# Side-chain choices for a minibinder against a phosphopantetheinyl transferase

A tryptophan sits in a helix of our target, a 4-phosphopantetheinyl transferase family protein from Muribaculaceae, at a site that mixes hydrophobic side chains with lysines and arginines. Facing it is a helical minibinder of 66 residues.

Target sequence: MIDTLELAGCRVYLLEFAVGDRCSGQREGEKRAVREIVESVFGDNAVLSHRPDGSPVVEGCNVEISVSHCRGVAAVAVNTDSQRIGIDIEEFRDALKKVAKKYLSPAEMERCTAPCQLLTAWTVKEALYKAAGVSGVNFANGVRLPLPESDTGEVDTPSGVKRFKVMSVDWRGRRLSIAIPCAHSFIP

Starting binder: NNLLPAEQIMALMREVERFKRVSMAAIYMTLYEKLGEEAFEAIDNKIDDEELLRKVREALKEIRGE

Modelled complex:
Amino acid sequence: MIDTLELAGCRVYLLEFAVGDRCSGQREGEKRAVREIVESVFGDNAVLSHRPDGSPVVEGCNVEISVSHCRGVAAVAVNTDSQRIGIDIEEFRDALKKVAKKYLSPAEMERCTAPCQLLTAWTVKEALYKAAGVSGVNFANGVRLPLPESDTGEVDTPSGVKRFKVMSVDWRGRRLSIAIPCAHSFIP
Amino acid sequence: NNLLPAEQIMALMREVERFKRVSMAAIYMTLYEKLGEEAFEAIDNKIDDEELLRKVREALKEIRGE
């Protein structure tokens, strides 16, 4: 059964699926779950494809989507504004501790030490990376978590620093984070 | 000389091919989880992040026929 959340003004659809012991079962389940969500939301004839940069698109629909999956879950976020967004959903894994220096700056590592903090940081940075639509950026220093008093993360891009509003929630034992473009209108 | 064996590189490339976009952090997560700490440390200390990402992208293009 597809579940629905409202995060940062975007609709997010989530679907759990059964996972066997085989890795191929996980990948097939992911593909089937994403297709089921896309068909439920956009119609039985909806076609999911990908841009050259790998970002997903529903053909013929003037919306932006972001897709993420982890063990036994697929998530699809939909933005009806024509601006790119990013989501990421994950469970905690010990690798997040071991590779922390690869996705956190030194200052961020001082702030993010507990498993829940590391998982939040990881999902936020993946969401930011997807939303910015760039590649090759240094994840530890070029993709930045919101400061404690802010909800805005940053990504270094060839055209300058892009900023995104970030929100994170727990969903059935997973962490889900979304990044959406900041509004620039009416800045004093 | 602790160059990563060709078989381990190909295993890494097959895992990376599963993604439409790849961050360097995701590559290191995959490296640690699939190939273990020794392989992670060997690459972490020998190849800079941008060079590794470039190699991964070029291998992915070859696998896809791009």

All structures and binding effects here are computed, not measured. Each step makes one or two replacements in the running best binder and is judged against it.

## Arg21Tyr and Ser23Tyr

What do Arg21Tyr and Ser23Tyr do to the strength of the complex? They are predicted to weaken it greatly, so the start remains the running best.

In the binder's first loop, Arg21 lies against target Asp53, Gly54, Tyr129 and Gly133, while Ser23 meets target Tyr129 and Phe139. The variant cannot be placed reliably. Two rings may crowd this loop, though neither can be blamed individually.

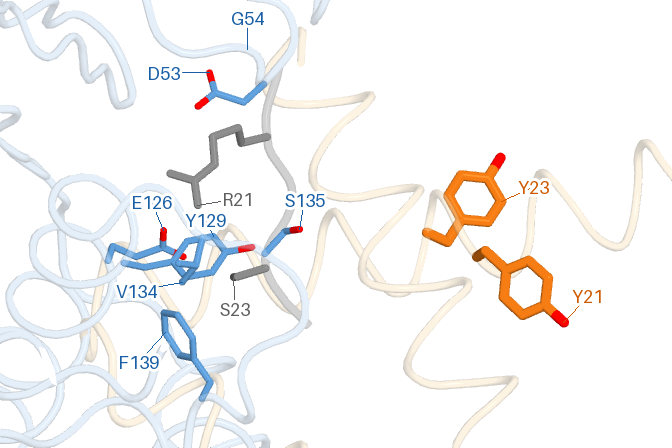
Arg21Tyr and Ser23Tyr overlaid on the earlier pose near target Asp53, Tyr129 and Phe139, with old side chains gray, new ones orange and target residues blue. Dashes in these pictures mark polar contacts in a single prediction; the description keeps to bonds found in a majority of the models.

## Arg18Lys and Tyr28Arg

Do Arg18Lys and Tyr28Arg do anything to binding at all? Yes, predicted binding weakens, and both are dropped.

Arg18, in the binder's first helix, rests against the like-charged target Arg27; Tyr28, in its second, rests against target Lys102. No dependable pose emerges afterward. An arginine beside that lysine could be repelled, but the two effects are not separated.

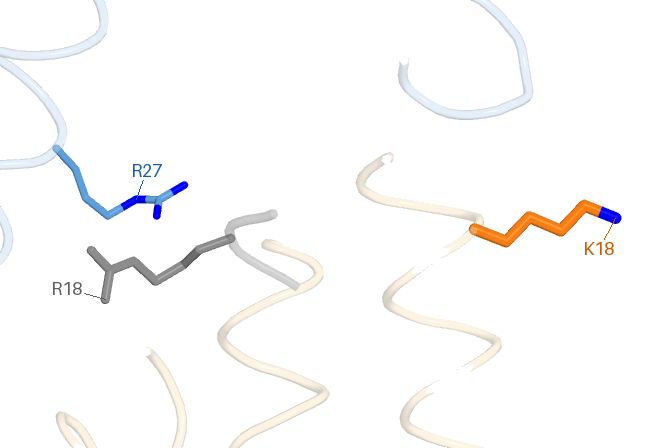
Arg18Lys overlaid on the earlier pose beside target Arg27.

## Arg21Val

Does the binder hold the target better with Arg21Val? No, modelled binding is far worse, and the running best stands.

Binder Arg21 hydrogen-bonds to the backbone of target Tyr129 and Val134, which a valine side chain cannot do. Valine also branches close to the backbone and may distort the loop, although its placement is too uncertain to tell.

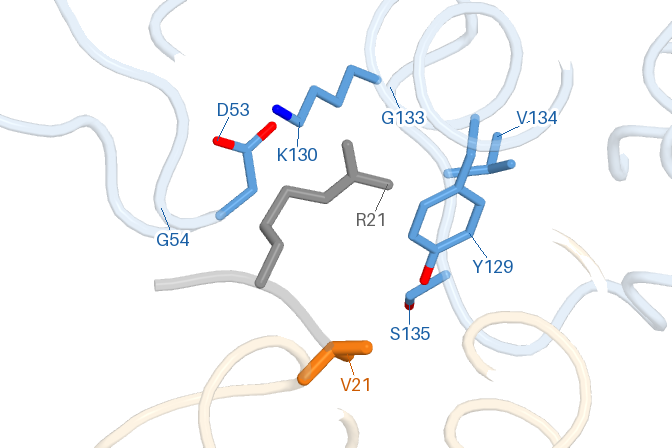
Arg21Val overlaid on the earlier pose near target Asp53, Gly54, Tyr129 and Val134.

## Tyr32Asp

Does Tyr32Asp impair binding? Yes, severely in the prediction, so tyrosine stays.

From the binder's second helix, the ring covers target Ala95 and Lys98. Aspartate yields no trustworthy pose. An acid might seem a natural partner for lysine, but this spot probably needs a broad surface against the alanine and the lysine's hydrocarbon stem.

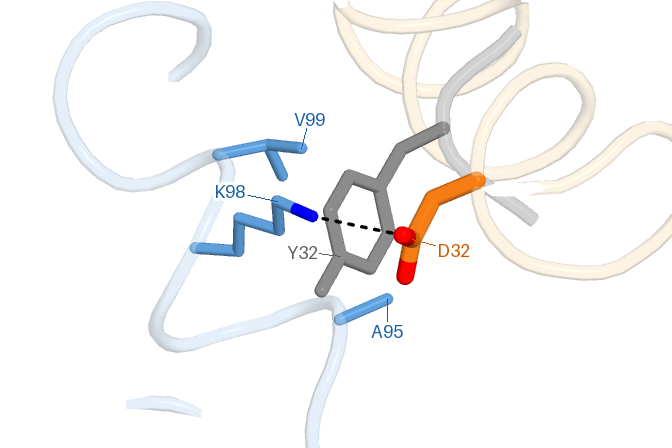
Tyr32Asp with target Ala95, Lys98 and Val99.

## Lys34Val

Can you tell whether Lys34Val affects binding? It doesn't appear to in the model, and it is not kept.

This lysine in the binder's second helix only grazes target Cys23, and valine finds no lasting partner. There seems to be little here to lose.

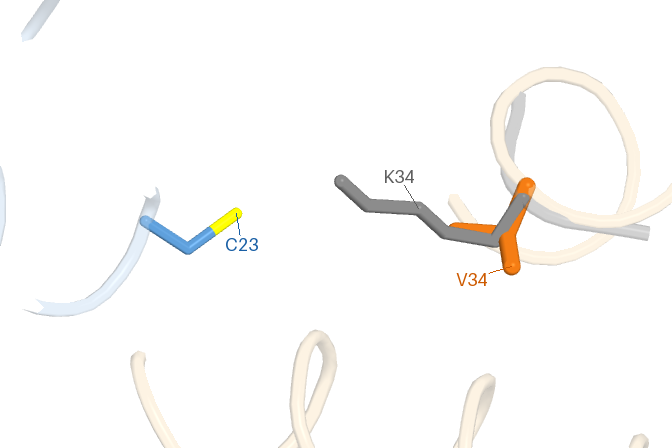
Lys34Val near target Cys23.

## Ala25Trp

Does Ala25Trp improve complementarity at the interface? No, predicted binding worsens, and alanine remains.

Ala25, in the binder's second helix, sits against target Trp122 and Phe139. The variant has no convincing placement. Aromatic neighbors can welcome another ring, but these probably leave too little room.

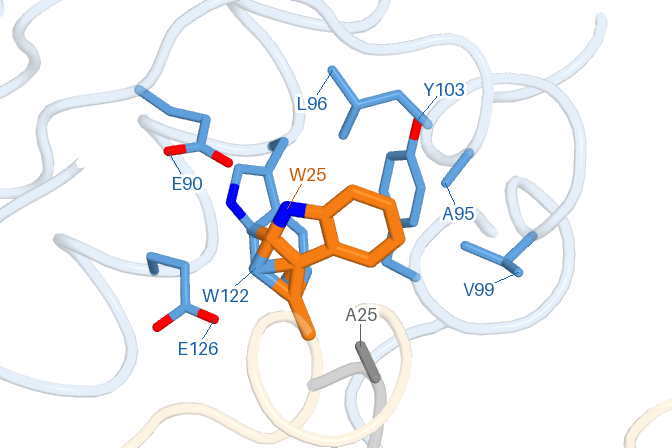
Ala25Trp among target Val99, Tyr103, Trp122 and Glu126.

## Asp49Asn

What does Asp49Asn do to the strength of the complex? It greatly strengthens the modelled complex, and this variant becomes the running best.

Asp49, in a binder loop, forms a salt bridge with target Lys102; neutral asparagine has no stable target contact. Elsewhere, binder Ala25 gains contact with target Lys102, and binder Ala26 with target Trp122. Binder Arg21 trades a hydrogen bond to the backbone of target Val134 for one to that of Lys130, while binder Met29 loses target Val99.

Removing the charge may let the binder settle differently. The contacts at position 49 do not themselves explain the gain.

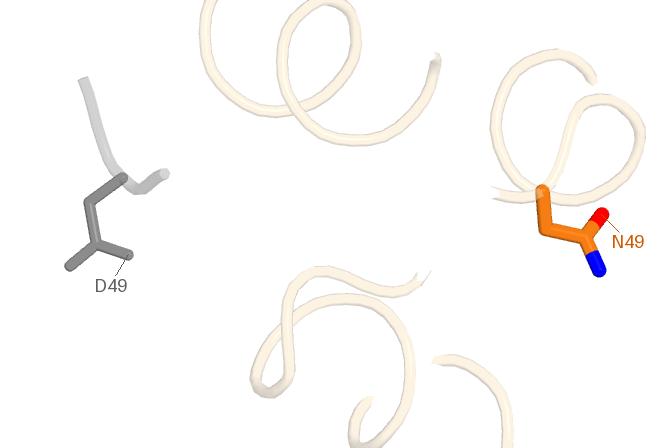
Asp49Asn, with the old binder overlaid on the new pose.

## Ser23Tyr and Phe40Trp

Do Ser23Tyr and Phe40Trp change binding at all? Yes, computed binding falls sharply, and neither is kept.

Binder Ser23 now hydrogen-bonds to target Glu126 while touching Tyr129 and Phe139. Phe40, in the binder's third helix, meets target Val99. With both enlarged, no reliable pose is found. Crowding at position 23 would also fit the first step, but neither step isolates it.

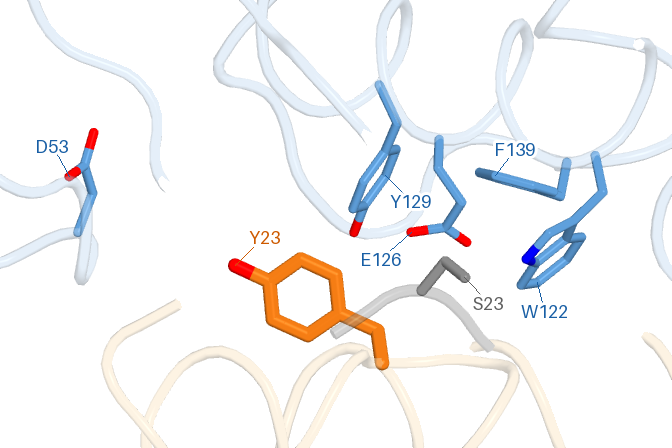
Ser23Tyr overlaid on the earlier pose near target Glu126, Tyr129 and Phe139.

## Met29Leu

Does the binder bind better with Met29Leu? Yes, it is predicted to, and leucine joins the running best.

Met29, in the binder's second helix, contacts target Ala95, Leu96 and Trp122. Leucine keeps those partners and recovers target Val99. Its branched, less flexible side chain plausibly fits this hydrophobic patch more snugly.

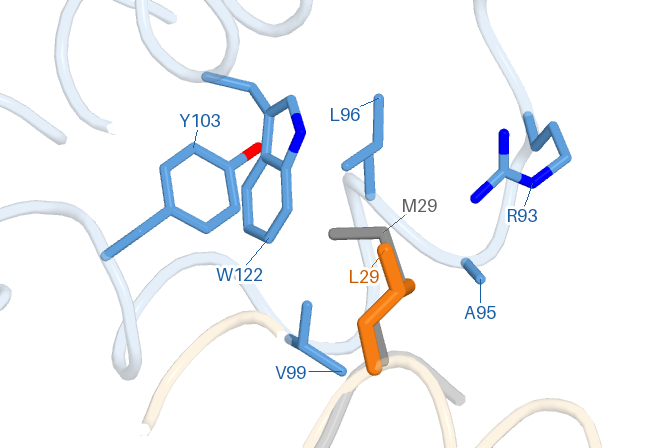
Met29Leu with target Ala95, Leu96, Val99 and Trp122.

## Glu62Pro

Does Glu62Pro impair binding? No, predicted binding is left about intact, and the running best is unchanged.

Glu62, in the binder's fourth helix, forms a salt bridge with target Arg27, which proline merely brushes. That bridge appears dispensable, and proline may disrupt little so near the chain's end.

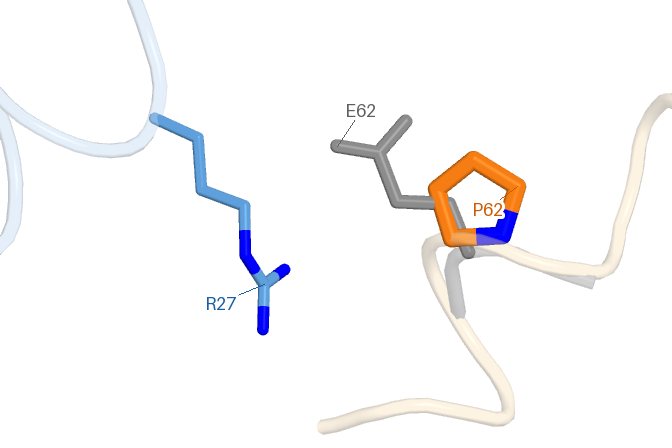
Glu62Pro beside target Arg27.

## Phe19Glu and Arg21Gly

Would you say Phe19Glu and Arg21Gly affect binding? They seem to: modelled binding improves, and both are carried forward.

Phe19, in the binder's first helix, has no regular partner, whereas glutamate lightly touches target Pro52, Asp53 and Gly54. Binder Arg21 lies against target Gly54, Ser55 and Lys130, close to the positive Arg84. Glycine instead makes a backbone-to-backbone hydrogen bond with target Asp53.

Glycine may relieve repulsion while allowing a loop shape that valine and tyrosine disfavor. Still, the credit belongs to the pair.

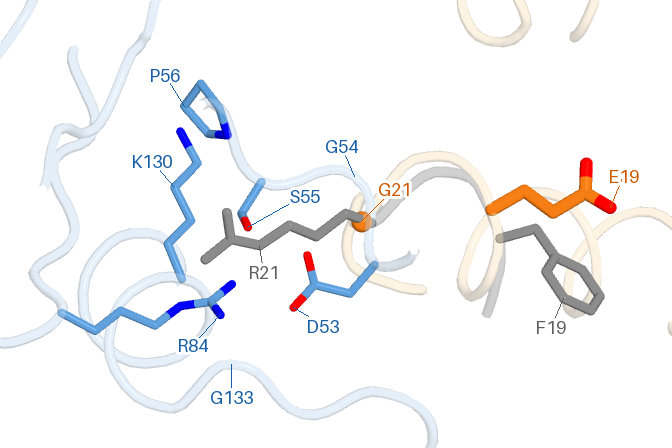
Arg21Gly and Phe19Glu near target Asp53, Gly54, Arg84 and Lys130.

## Ala25Gly

Does Ala25Gly improve the fit to the target? No, computed binding is essentially unchanged, so alanine stays.

Binder Ala25 nestles among target Lys102, Tyr103, Trp122 and Phe139; glycine only skims Lys102, Trp122 and Phe139. Taken with the tryptophan result, this suggests that staying small matters more than the methyl group's contacts.

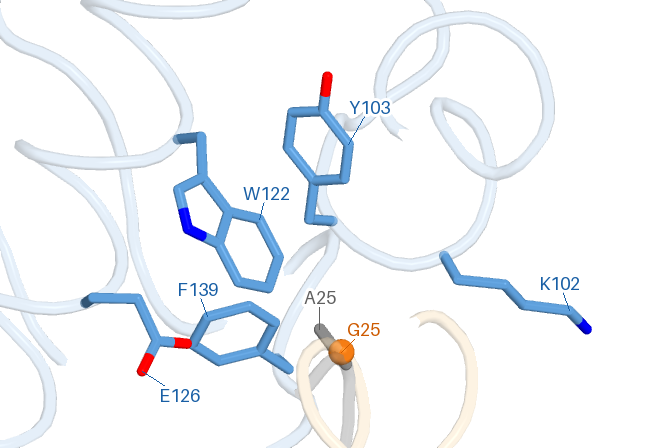
Ala25Gly among target Lys102, Tyr103, Trp122 and Phe139.

## Tyr28Ser

What does Tyr28Ser do to the strength of the complex? Nothing notable in the prediction, and it is not adopted.

Serine touches target Lys102 as tyrosine does, although binder Ala25 loses its contact with that lysine. The ring at position 28 appears optional.

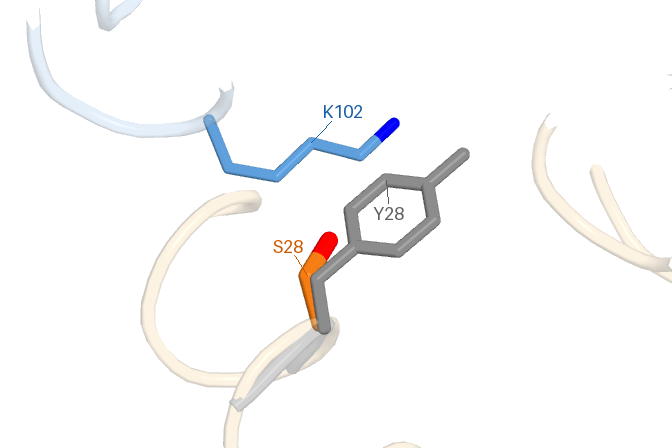
Tyr28Ser beside target Lys102.

## Glu33Gly

Does Glu33Gly do anything to binding? Yes, it is expected to weaken it, so glutamate stays.

Glu33, in the binder's second helix, lies against target Arg93 and Ala95 and forms a salt bridge with the arginine. Glycine holds neither, and binder Leu29 exchanges target Val99 for Arg93. The lost charge pair, a looser helix or both could be responsible.

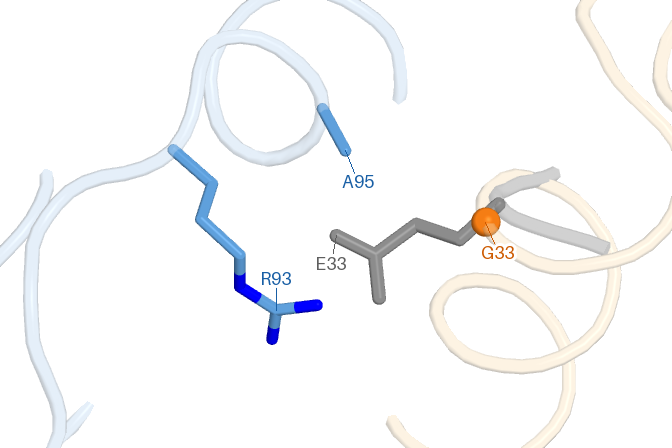
Glu33Gly with target Arg93 and Ala95.

## Glu17Asp and Glu62Lys

Does the binder bind better with Glu17Asp and Glu62Lys? No, predicted binding is much worse, and both are discarded.

Glu17, in the binder's first helix, hydrogen-bonds to target Tyr129 and the backbone of Gly136. Aspartate preserves these bonds and adds contact with target Ser135. Binder Glu62 touches target Arg27 and hydrogen-bonds to it through its own backbone; lysine loses that hold.

Since proline is tolerated there, losing the acid seems an insufficient explanation. Lysine may repel the arginine, or the shorter aspartate may strain the fit; this step cannot distinguish them.

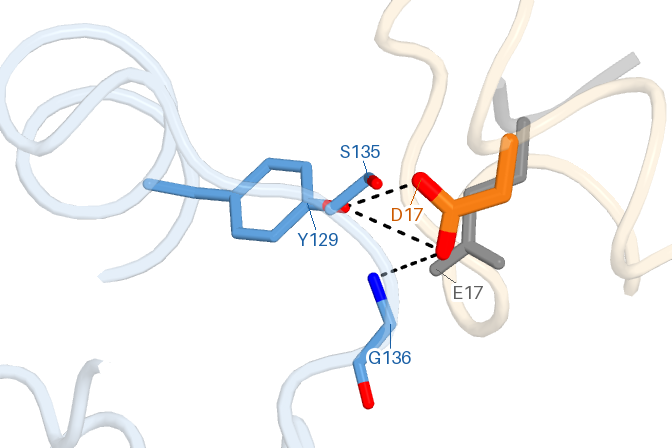
Glu17Asp with target Tyr129, Ser135 and Gly136.

## Phe40Ile

Does Phe40Ile improve complementarity? No, modelled binding is about the same, and phenylalanine remains.

Binder Phe40 rests on target Val99 and Lys102, while isoleucine scarcely reaches the lysine. Binder Ala25 also loses target Lys102, and binder Asp44 loses its salt bridge to target Lys101. The contacts do not explain why these losses cost so little.

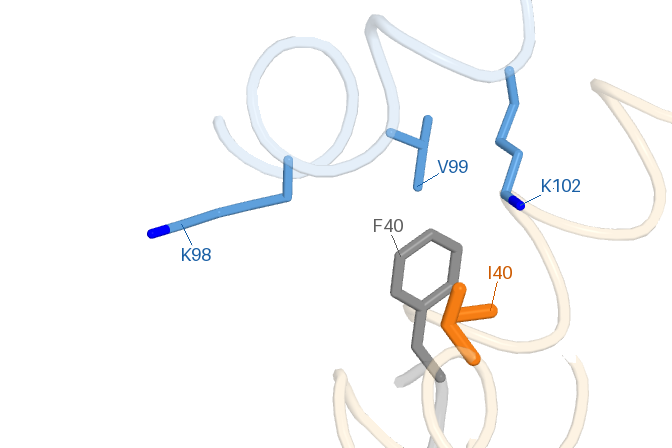
Phe40Ile near target Lys98, Val99 and Lys102.

## The resulting design

The overall best carries Phe19Glu, Arg21Gly, Met29Leu and Asp49Asn. It has a confidently modelled interface and is predicted to bind far better than the start.

Final binder: NNLLPAEQIMALMREVEREKGVSMAAIYLTLYEKLGEEAFEAIDNKIDNEELLRKVREALKEIRGE

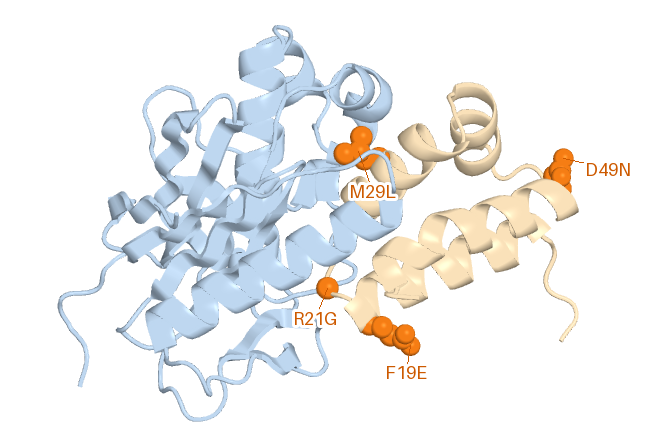
The whole final complex, with the target pale blue, the binder pale orange and side chains that differ from the start as orange spheres.

## What does this target want?

The predictions favor an interface built around the binder's second helix: leucine at 29 against the hydrophobic patch at target Trp122, a small residue at 25, tyrosine at 32 over target Ala95 and Lys98, and glutamate at 33 paired with target Arg93.

In and before the binder's first loop, they favor glycine at 21 together with glutamate at 19. Binder Glu17 and Ser23 supply hydrogen bonds to target Tyr129 and Glu126 respectively, though neither is tested alone. At binder position 49, asparagine is strongly preferred to aspartate, despite the lost salt bridge. Binder positions 28, 34, 40 and 62 each tolerate an uncharged substitute.

The predictions argue against valine at 21, tryptophan at 25, aspartate at 32 and glycine at 33. With less certainty, because the evidence comes from paired replacements, they also discourage large rings in the first loop and new positive charges facing target Lys102 or Arg27.